# Stepwise mutation of an antibody Fv against a mycobacterial oxidoreductase

The starting design was an antibody Fv of 241 residues that had no reliably predicted position on its target, a pyridine nucleotide-disulfide oxidoreductase from Mycobacteriaceae (possibly a single domain of it). All structures and effects on binding described here were inferred by computation, not observed in experiments.

Target sequence: MISADDVRGLLRSDEKDAVLVVIEGRAEVIGAGKLASADYRGALEVVSRDDLVRRIGESPSEREVDEQAAQLDTAVSELGG

Starting design: VH: QVQLVQSGAEVKKPGSSVKVSCKASGGSSSVFNMSWVRQAPGQGLEWMGWIIIVFQKANYAQKFQGRVIITADESSNTAYMELNSLKSEDTAVYYCAKISRPEDDDYPGPGASGFAIWGQGTMVTVSS VL: DIVLTQTPLSLPVSLGDQASISCRSSQSVSGKKGENRMHWYLQKPGQSPKLLIYKVSNLFSGVPDRFSGSGSGTDFTLKISRVEAEDLGVYFCSQNDDKPRYTFGAGTKLELK

Modelled complex:
């Protein structure tokens, strides 16, 4: 499940090459370097911070964040994540 | 009922590229995620990758990384697969396929991850 | 990638026979949560594949109950209790992980003797 807080967390993350992932039914923001780690084996990579910024900017409105969260949540659910 | 309709057959020379389209129709929100699967003549099925269409996020099977580009046009409910640097071994039927969504007929419920809906296939022939 | 090995590659039958097709994976398909994402498709000549069974044993809508699936871990089986002419074609097993990434078996051709 992807929430607006998850989208905001991605935008504001201090992680290098931050990515939003889904693992064990929860959303989490991690640095891309952790994708290969044992803790995140099997994580679904949803979107990088760079790609999200490219789509909605660095300072999107609350409405834009809500819409992105809803779209991502729907897409992740269709993948079975 | 959602239907996937693909572009027509193509004959290509080695070294060229091909771009196959897959248009989803039927239902109010026809396509969020799409996979591409190919089948060489007399051979099995080979998954190439998928796209989250609303976000333009694509992921590829390792074998095709660097040669395949999967894109989509959300306004037309159409996904595309482009394969570059074609070789004779790329001669195959290329399918788009998707899992069911709640608005689809015959929806089996959440977590069903088999490809319930397939396009008709596009034959791509690579020959000199 | 997880390799799926189907046996037999060709299965000649008479109509009315029972048929059994095996799919063996190179790694456990159970995943960390114990679920098995093994699916079966039938492809008739000149047609796209059609989903028969998802997640080991669940019949997709419209699939006759003469089809059944079973197995866990690395060994999975599709059975047809009484083969009909419409069942002839190539059967593929397939699995996916949580990312998802998919692989397919090489296929088993069900054909008349």
């Amino acid at each position: 499940m992807i929430s607006a807080d998850d989208v905001r967390g991605l935008l504001r993350s201090d992680e290098k090459d931050a990515v939003l992932v889904v693992i064990e039914g929860r959303a989490e923001v991690i640095g891309a370097g952790k994708l290969a780690s044992a803790d995140y084996r099997g994580a679904l990579e949803v979107v990088s911070r760079d790609d999200l910024v490219r789509r909605i900017g660095e300072s999107p409105s609350e409405r834009e964040v809500d819409e992105q969260a809803a779209q991502l949540d729907t897409a992740v659910s269709e993948l079975g994540g | 009922q959602v239907q996937l309709v693909q572009s027509g057959a193509e004959v290509k020379k080695p070294g060229s590229s091909v771009k196959v389209s897959c248009k989803a129709s039927g239902g109010s929100s026809s396509v969020f995620n799409m996979s591409w699967v190919r089948q060489a003549p007399g051979q099995g099925l080979e998954w190439m990758g998928w796209i989250i269409i609303v976000f333009q996020k694509a992921n590829y099977a390792q074998k095709f990384q660097g040669r395949v580009i999967i894109t989509a046009d959300e306004s037309s409910n159409t996904a595309y697969m482009e394969l570059n640097s074609l070789k004779s071994e790329d001669t195959a039927v290329y399918y788009c396929a998707k899992i069911s969504r709640p608005e689809d007929d015959d929806y089996p419920g959440p977590g069903a991850s088999g490809f319930a809906i397939w396009g008709q296939g596009t034959m791509v022939t690579v020959s000199s | 990638d997880i390799v799926l090995t189907q046996t037999p590659l060709s299965l000649p039958v008479s109509l009315g026979d029972q048929a059994s097709i095996s799919c063996r994976s190179s790694q456990s398909v159970s995943g960390k949560k114990g679920e098995n994402r093994m699916h079966w498709y039938l492809q008739k000549p000149g047609q796209s594949p059609k989903l028969l069974i998802y997640k080991v044993s669940n019949l997709f809508s419209g699939v006759p109950d003469r089809f059944s699936g079973s197995g866990s871990g690395t060994d999975f089986t599709l059975k047809i209790s009484r083969v009909e002419a419409e069942d002839l074609g190539v059967y593929f097993c397939s699995q996916n992980d949580d990312k998802p990434r998919y692989t397919f078996g090489a296929g088993t051709k069900l054909e008349l003797k």

Binder residues are marked HC (heavy chain) or LC (light chain), and unmarked residues belong to the target. Numbering is sequential along each chain. Every step was made on, and compared with, the best design so far, called the reference.

## Step 1: HC F32N and LC K33N/D98G/P100K

These mutations fell in CDR-H1, CDR-L1 and CDR-L3, where the uncertain pose left the original residues without assignable contacts. The combination was predicted to be damaging and was discarded. The variant also lacked a dependable pose, so no structural reason could be given.

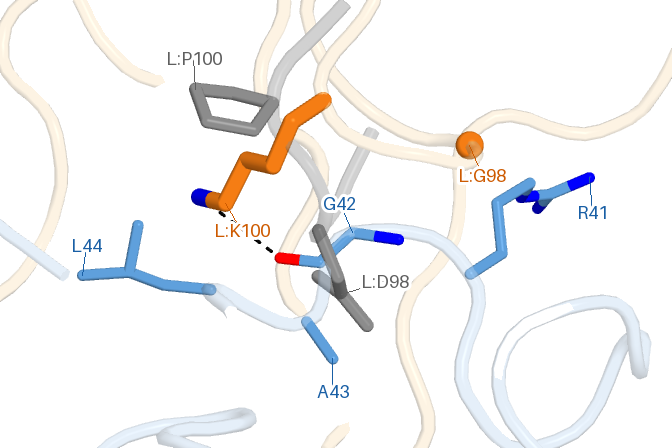
LC P100K and LC D98G near target R41, G42, A43 and L44, with the old binder laid onto the new pose (old side chains gray, new ones orange, target residues blue). In every panel, a dashed line is a polar contact in that particular model; the description keeps to bonds found in a majority of the models.

## Step 2: HC N33V/R101S

Neither HC N33 in CDR-H1 nor HC R101 in CDR-H3 had a known partner. Replacing both was predicted to be advantageous, and the variant became the reference.

The Fv now settled against a target helix. HC V33 packed on A75, E78 and L79, with its backbone hydrogen-bonded to E78, while HC S101 touched and hydrogen-bonded to the same glutamate. Valine plausibly suited the nonpolar A75 and L79, and serine offered a compact donor, but their contributions were not separated.

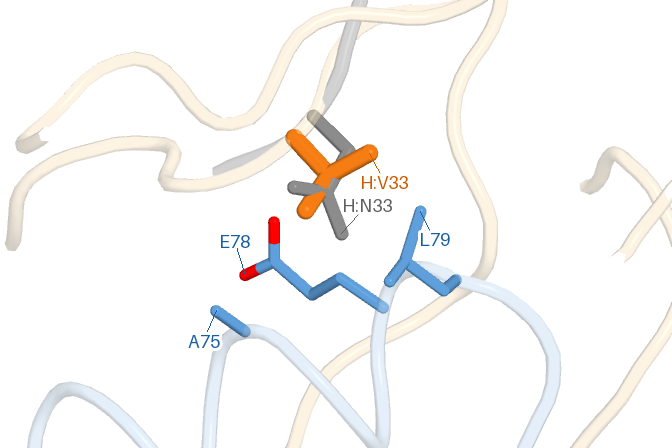
HC N33V with target A75, E78 and L79.

## Step 3: HC W50I/G111L

HC W50 in CDR-H2 rested on L44 and L79, whereas HC G111 in CDR-H3 made no persistent contact. The pair was predicted to be severely damaging and was dropped. The pose became uncertain again. Isoleucine may have been too small to span both target leucines, or the new leucine may have disturbed CDR-H3.

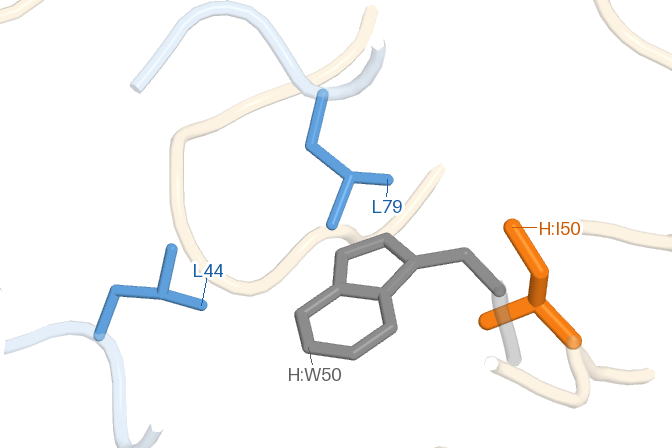
HC W50I with target L44 and L79.

## Step 4: LC K32S

LC K32 in CDR-L1 lay against the target loop residue E24. Serine was predicted to be tolerated, with no clear change, and the reference stayed as it was. It still touched E24, and LC K99 gained a hydrogen bond to the R41 backbone. The lysine had formed no salt bridge, which may explain why its charge was dispensable.

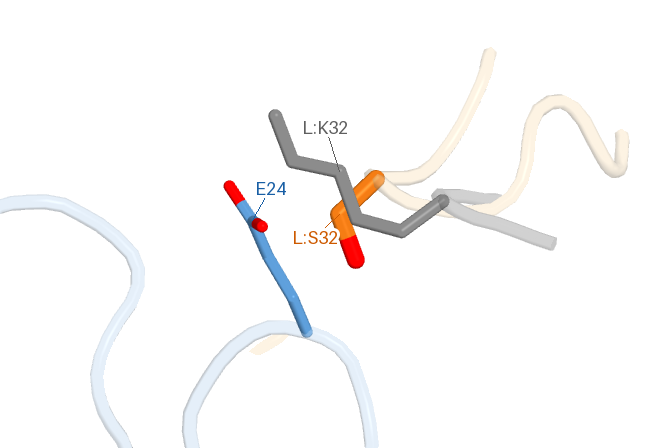
LC K32S with target E24.

## Step 5: HC G111T and LC Y102S

HC G111 had no stable partner, while LC Y102 in CDR-L3 hydrogen-bonded to the L79 backbone. A damaging effect was predicted, and neither mutation was kept. Neither new residue engaged the target, and HC F55 lost contact with D51. Serine was probably too short to replace the tyrosine's bond, although the threonine may have shared the cost.

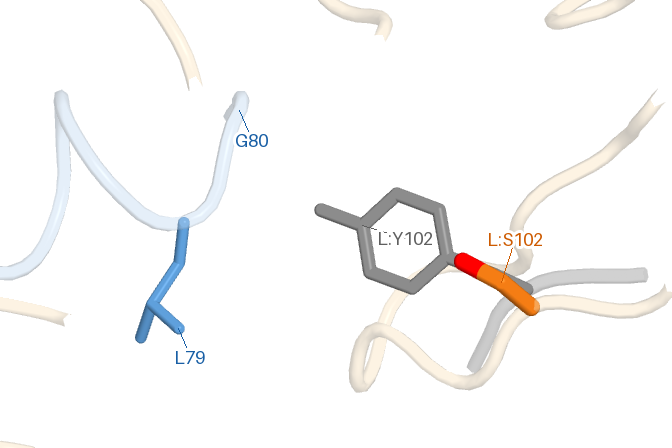
LC Y102S with target L79 and G80.

## Step 6: HC F32H and LC K32S

HC F32 in CDR-H1 lay along Q71, T74, A75 and E78, its backbone bonded to E78, and LC K32 touched E24. Together the mutations were predicted to be advantageous, and both entered the reference.

HC H32 covered T74, A75 and E78, and LC S32 remained on E24. The backbone bonds from HC H32 and HC V33 to E78 were absent, and packing on E78 diminished. In exchange, HC G111 bonded backbone to backbone with S77, and LC R37 to the G80 backbone. Since LC K32S alone had been neutral, the histidine was the likelier contributor, perhaps as a more polar ring on a partly polar helix face.

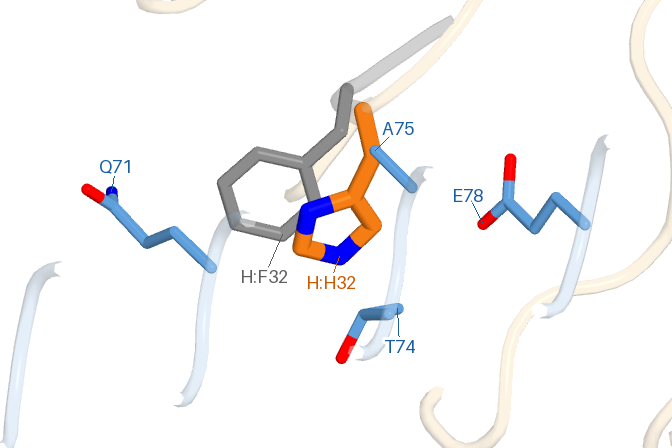
HC F32H with target Q71, T74, A75 and E78.

## Step 7: HC G111D

HC G111 now held S77 through backbone hydrogen bonding. Aspartate in its place was predicted to be damaging and was rejected. The position lost contact with the target and the bond between LC R37 and G80 disappeared, although HC H32 and HC V33 regained their backbone bonds to E78. A carboxylate may have fitted poorly so near the acidic E78.

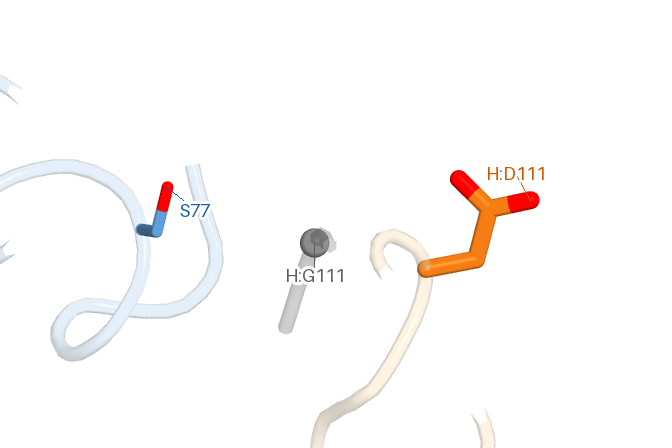
HC G111D with target S77.

## Step 8: HC I52V/S101R and LC S32H/R37T

HC I52 in CDR-H2 packed on L79, and LC S32 on E24. HC S101 hydrogen-bonded to E78, and LC R37 in CDR-L1 to the G80 backbone. This set was predicted to be strongly damaging, leaving the reference unchanged.

The pose shifted. HC R101 formed a salt bridge with E78 and a hydrogen bond to S77, but HC V52 and LC H32 only grazed the target, and LC T37 made no lasting contact. CDR-H2 also lost packing on L44, E45 and L52. The salt bridge apparently could not offset these losses, which could not be traced to one mutation.

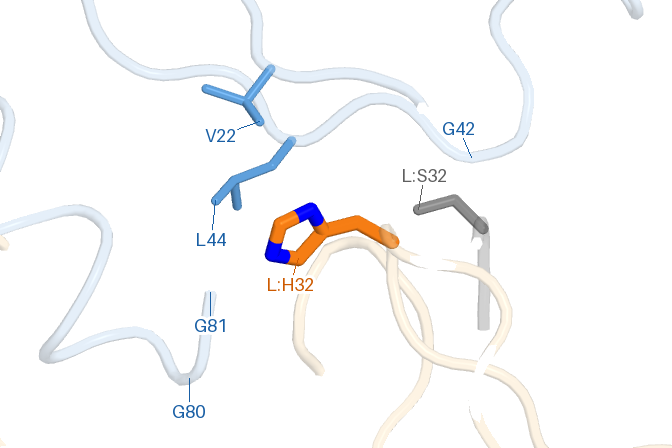
LC S32H near target V22, G42, L44, G80 and G81, with the old binder laid onto the new pose.

## Step 9: LC P100A

LC P100 in CDR-L3 sat against L79. Alanine was predicted to be advantageous and was carried forward. It kept that contact, while HC I99 began to pack on L79 and LC N96 bonded to its backbone. Removing the rigid proline ring may have let the surrounding loops close around this leucine.

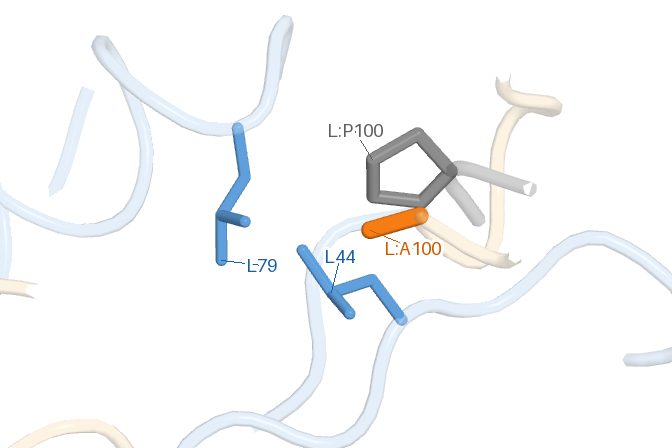
LC P100A with target L44 and L79.

## Step 10: HC G111S

HC G111 was still paired with the S77 backbone. The prediction for serine was that it would be tolerated without clear benefit, so glycine remained. Serine preserved the backbone bond and touched G80, and HC S113 reached L79. Set beside the aspartate, threonine and leucine variants, this suggested room for only a small, uncharged residue.

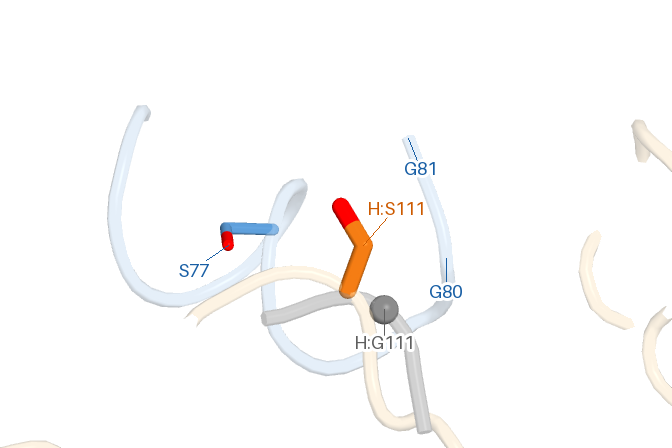
HC G111S with target S77, G80 and G81.

## Step 11: HC K57T

HC K57 in CDR-H2 packed on E45 in a target strand and formed a salt bridge with it. The change to threonine was predicted to be advantageous, giving a new reference. HC T57 packed on V46 and hydrogen-bonded to its backbone. A short side chain fixed against the strand was probably worth more than a flexible ion pair.

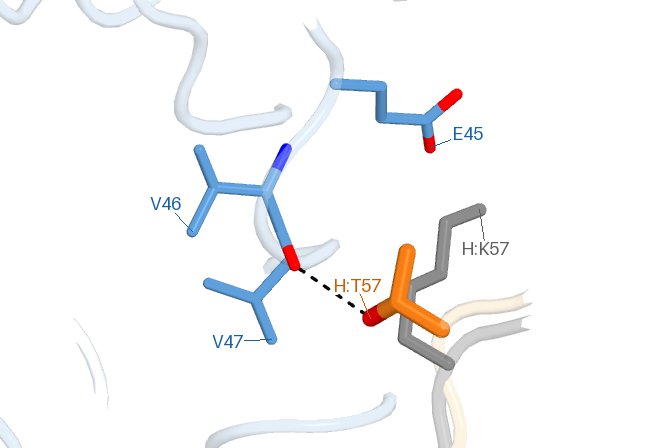
HC K57T with target E45, V46 and V47.

## Step 12: HC T57R

HC T57 engaged V46 through packing and a hydrogen bond. Arginine was predicted to be damaging, and threonine was retained. The E45 salt bridge returned, as did the bond between LC R37 and G80, but the V46 contacts vanished. Both long cations thus trailed threonine, supporting the interpretation of step 11.

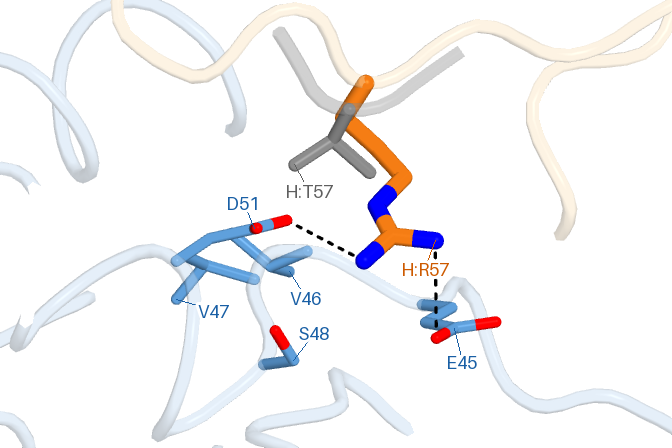
HC T57R with target E45, V46, V47, S48 and D51.

## Step 13: HC V33I/S100T

HC V33 packed on A75 and L79, and HC S100 in CDR-H3 only brushed E78. Enlarging both was predicted to be damaging, and the variant was set aside. Each kept its partners, but HC H32 lost A75, and HC I52 moved from L79 to V46. The added bulk may have displaced neighbors at an already filled site.

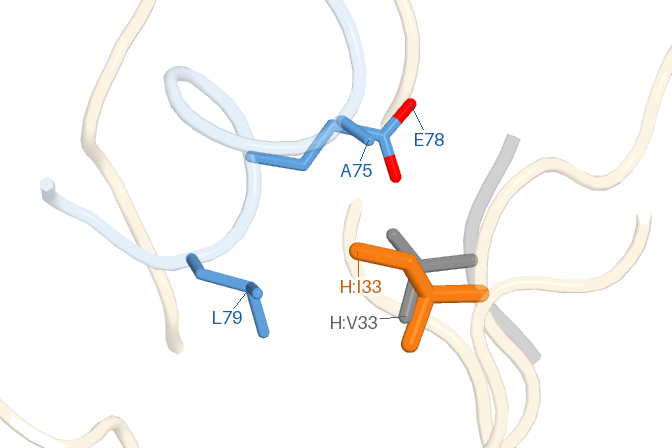
HC V33I with target A75, E78 and L79.

## Step 14: HC S30N/F55Y/I99V and LC M38F

HC F55 in CDR-H2 contacted V47, L52, R55, Q68 and L72, and HC I99 in CDR-H3 touched E78 and L79. HC S30 and LC M38 had no regular contact. The combined effect was predicted to be advantageous, and all were adopted.

HC Y55 stayed on V47, R55 and L72 and hydrogen-bonded to Q68. HC V99 kept only E78, while HC N30 and LC F38 remained unengaged. HC I52 gained V46 and LC R37 regained G80, whereas HC V54 lost Q71 and its backbone bond to R55, and HC P102 lost T74. Tyrosine plausibly suited a nonpolar patch with a polar rim, but it was not tested alone.

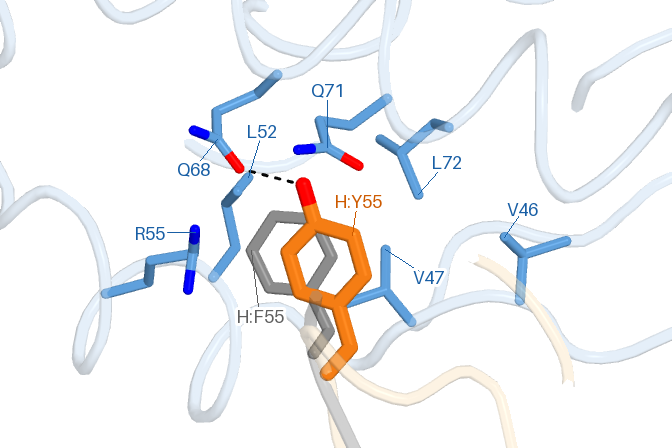
HC F55Y with target V46, V47, L52, R55, Q68, Q71 and L72.

## Step 15: HC A112P and LC V56A

HC A112 in CDR-H3 lightly touched S77, and LC V56 in CDR-L2 had no consistent partner. Both together were predicted to be tolerated, with no evident gain, and were not adopted. HC P112 packed on G80, and LC A56 remained out of contact. HC V54, HC P102 and HC G111 recovered contacts with Q71, T74 and S77, respectively. The contacts did not explain the lack of benefit.

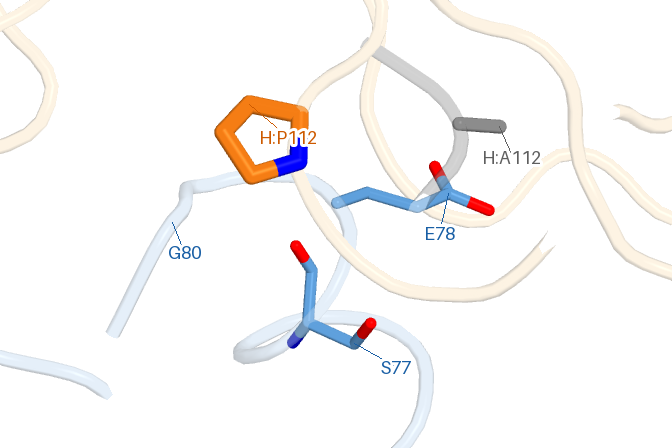
HC A112P near target S77, E78 and G80, with the old binder laid onto the new pose.

## The final design and the target's preferences

The best design was that of step 14, carrying HC S30N/F32H/N33V/F55Y/K57T/I99V/R101S and LC K32S/M38F/P100A. It was predicted to be far better than the start, with a confidently modelled interface.

Final design: VH: QVQLVQSGAEVKKPGSSVKVSCKASGGSSNVHVMSWVRQAPGQGLEWMGWIIIVYQTANYAQKFQGRVIITADESSNTAYMELNSLKSEDTAVYYCAKVSSPEDDDYPGPGASGFAIWGQGTMVTVSS VL: DIVLTQTPLSLPVSLGDQASISCRSSQSVSGSKGENRFHWYLQKPGQSPKLLIYKVSNLFSGVPDRFSGSGSGTDFTLKISRVEAEDLGVYFCSQNDDKARYTFGAGTKLELK

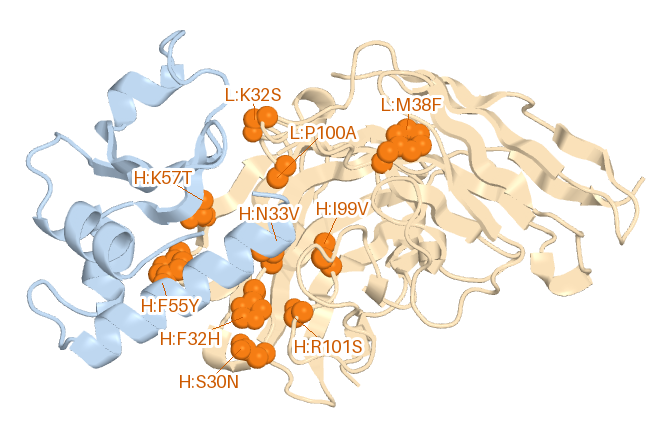
The whole final complex, with the target pale blue, the binder pale orange and side chains that differ from the start as orange spheres.

The predictions favored nonpolar packing around L79, supplied by HC V33, HC W50, HC I52 and a small LC A100. Along the same helix, they favored histidine at HC 32 and a compact donor, HC S101, facing E78. At the strand, threonine at HC 57 was preferred for bonding to the V46 backbone, and an aromatic HC 55 covered V47, R55 and L72. A salt bridge from framework HC E74 to R55 and bonds from LC R37 and LC K99 to the G80 and R41 backbones completed the modelled rim, though these were not tested individually.

The predictions argued against long cations at HC 57 and against anything larger than serine at HC 111. With less certainty, because the mutations came in groups, they also disfavored enlarging HC V33 or shortening HC W50, HC I52, LC R37 or LC Y102. Overall, they favored close packing and short polar side chains over added salt bridges to this acidic target.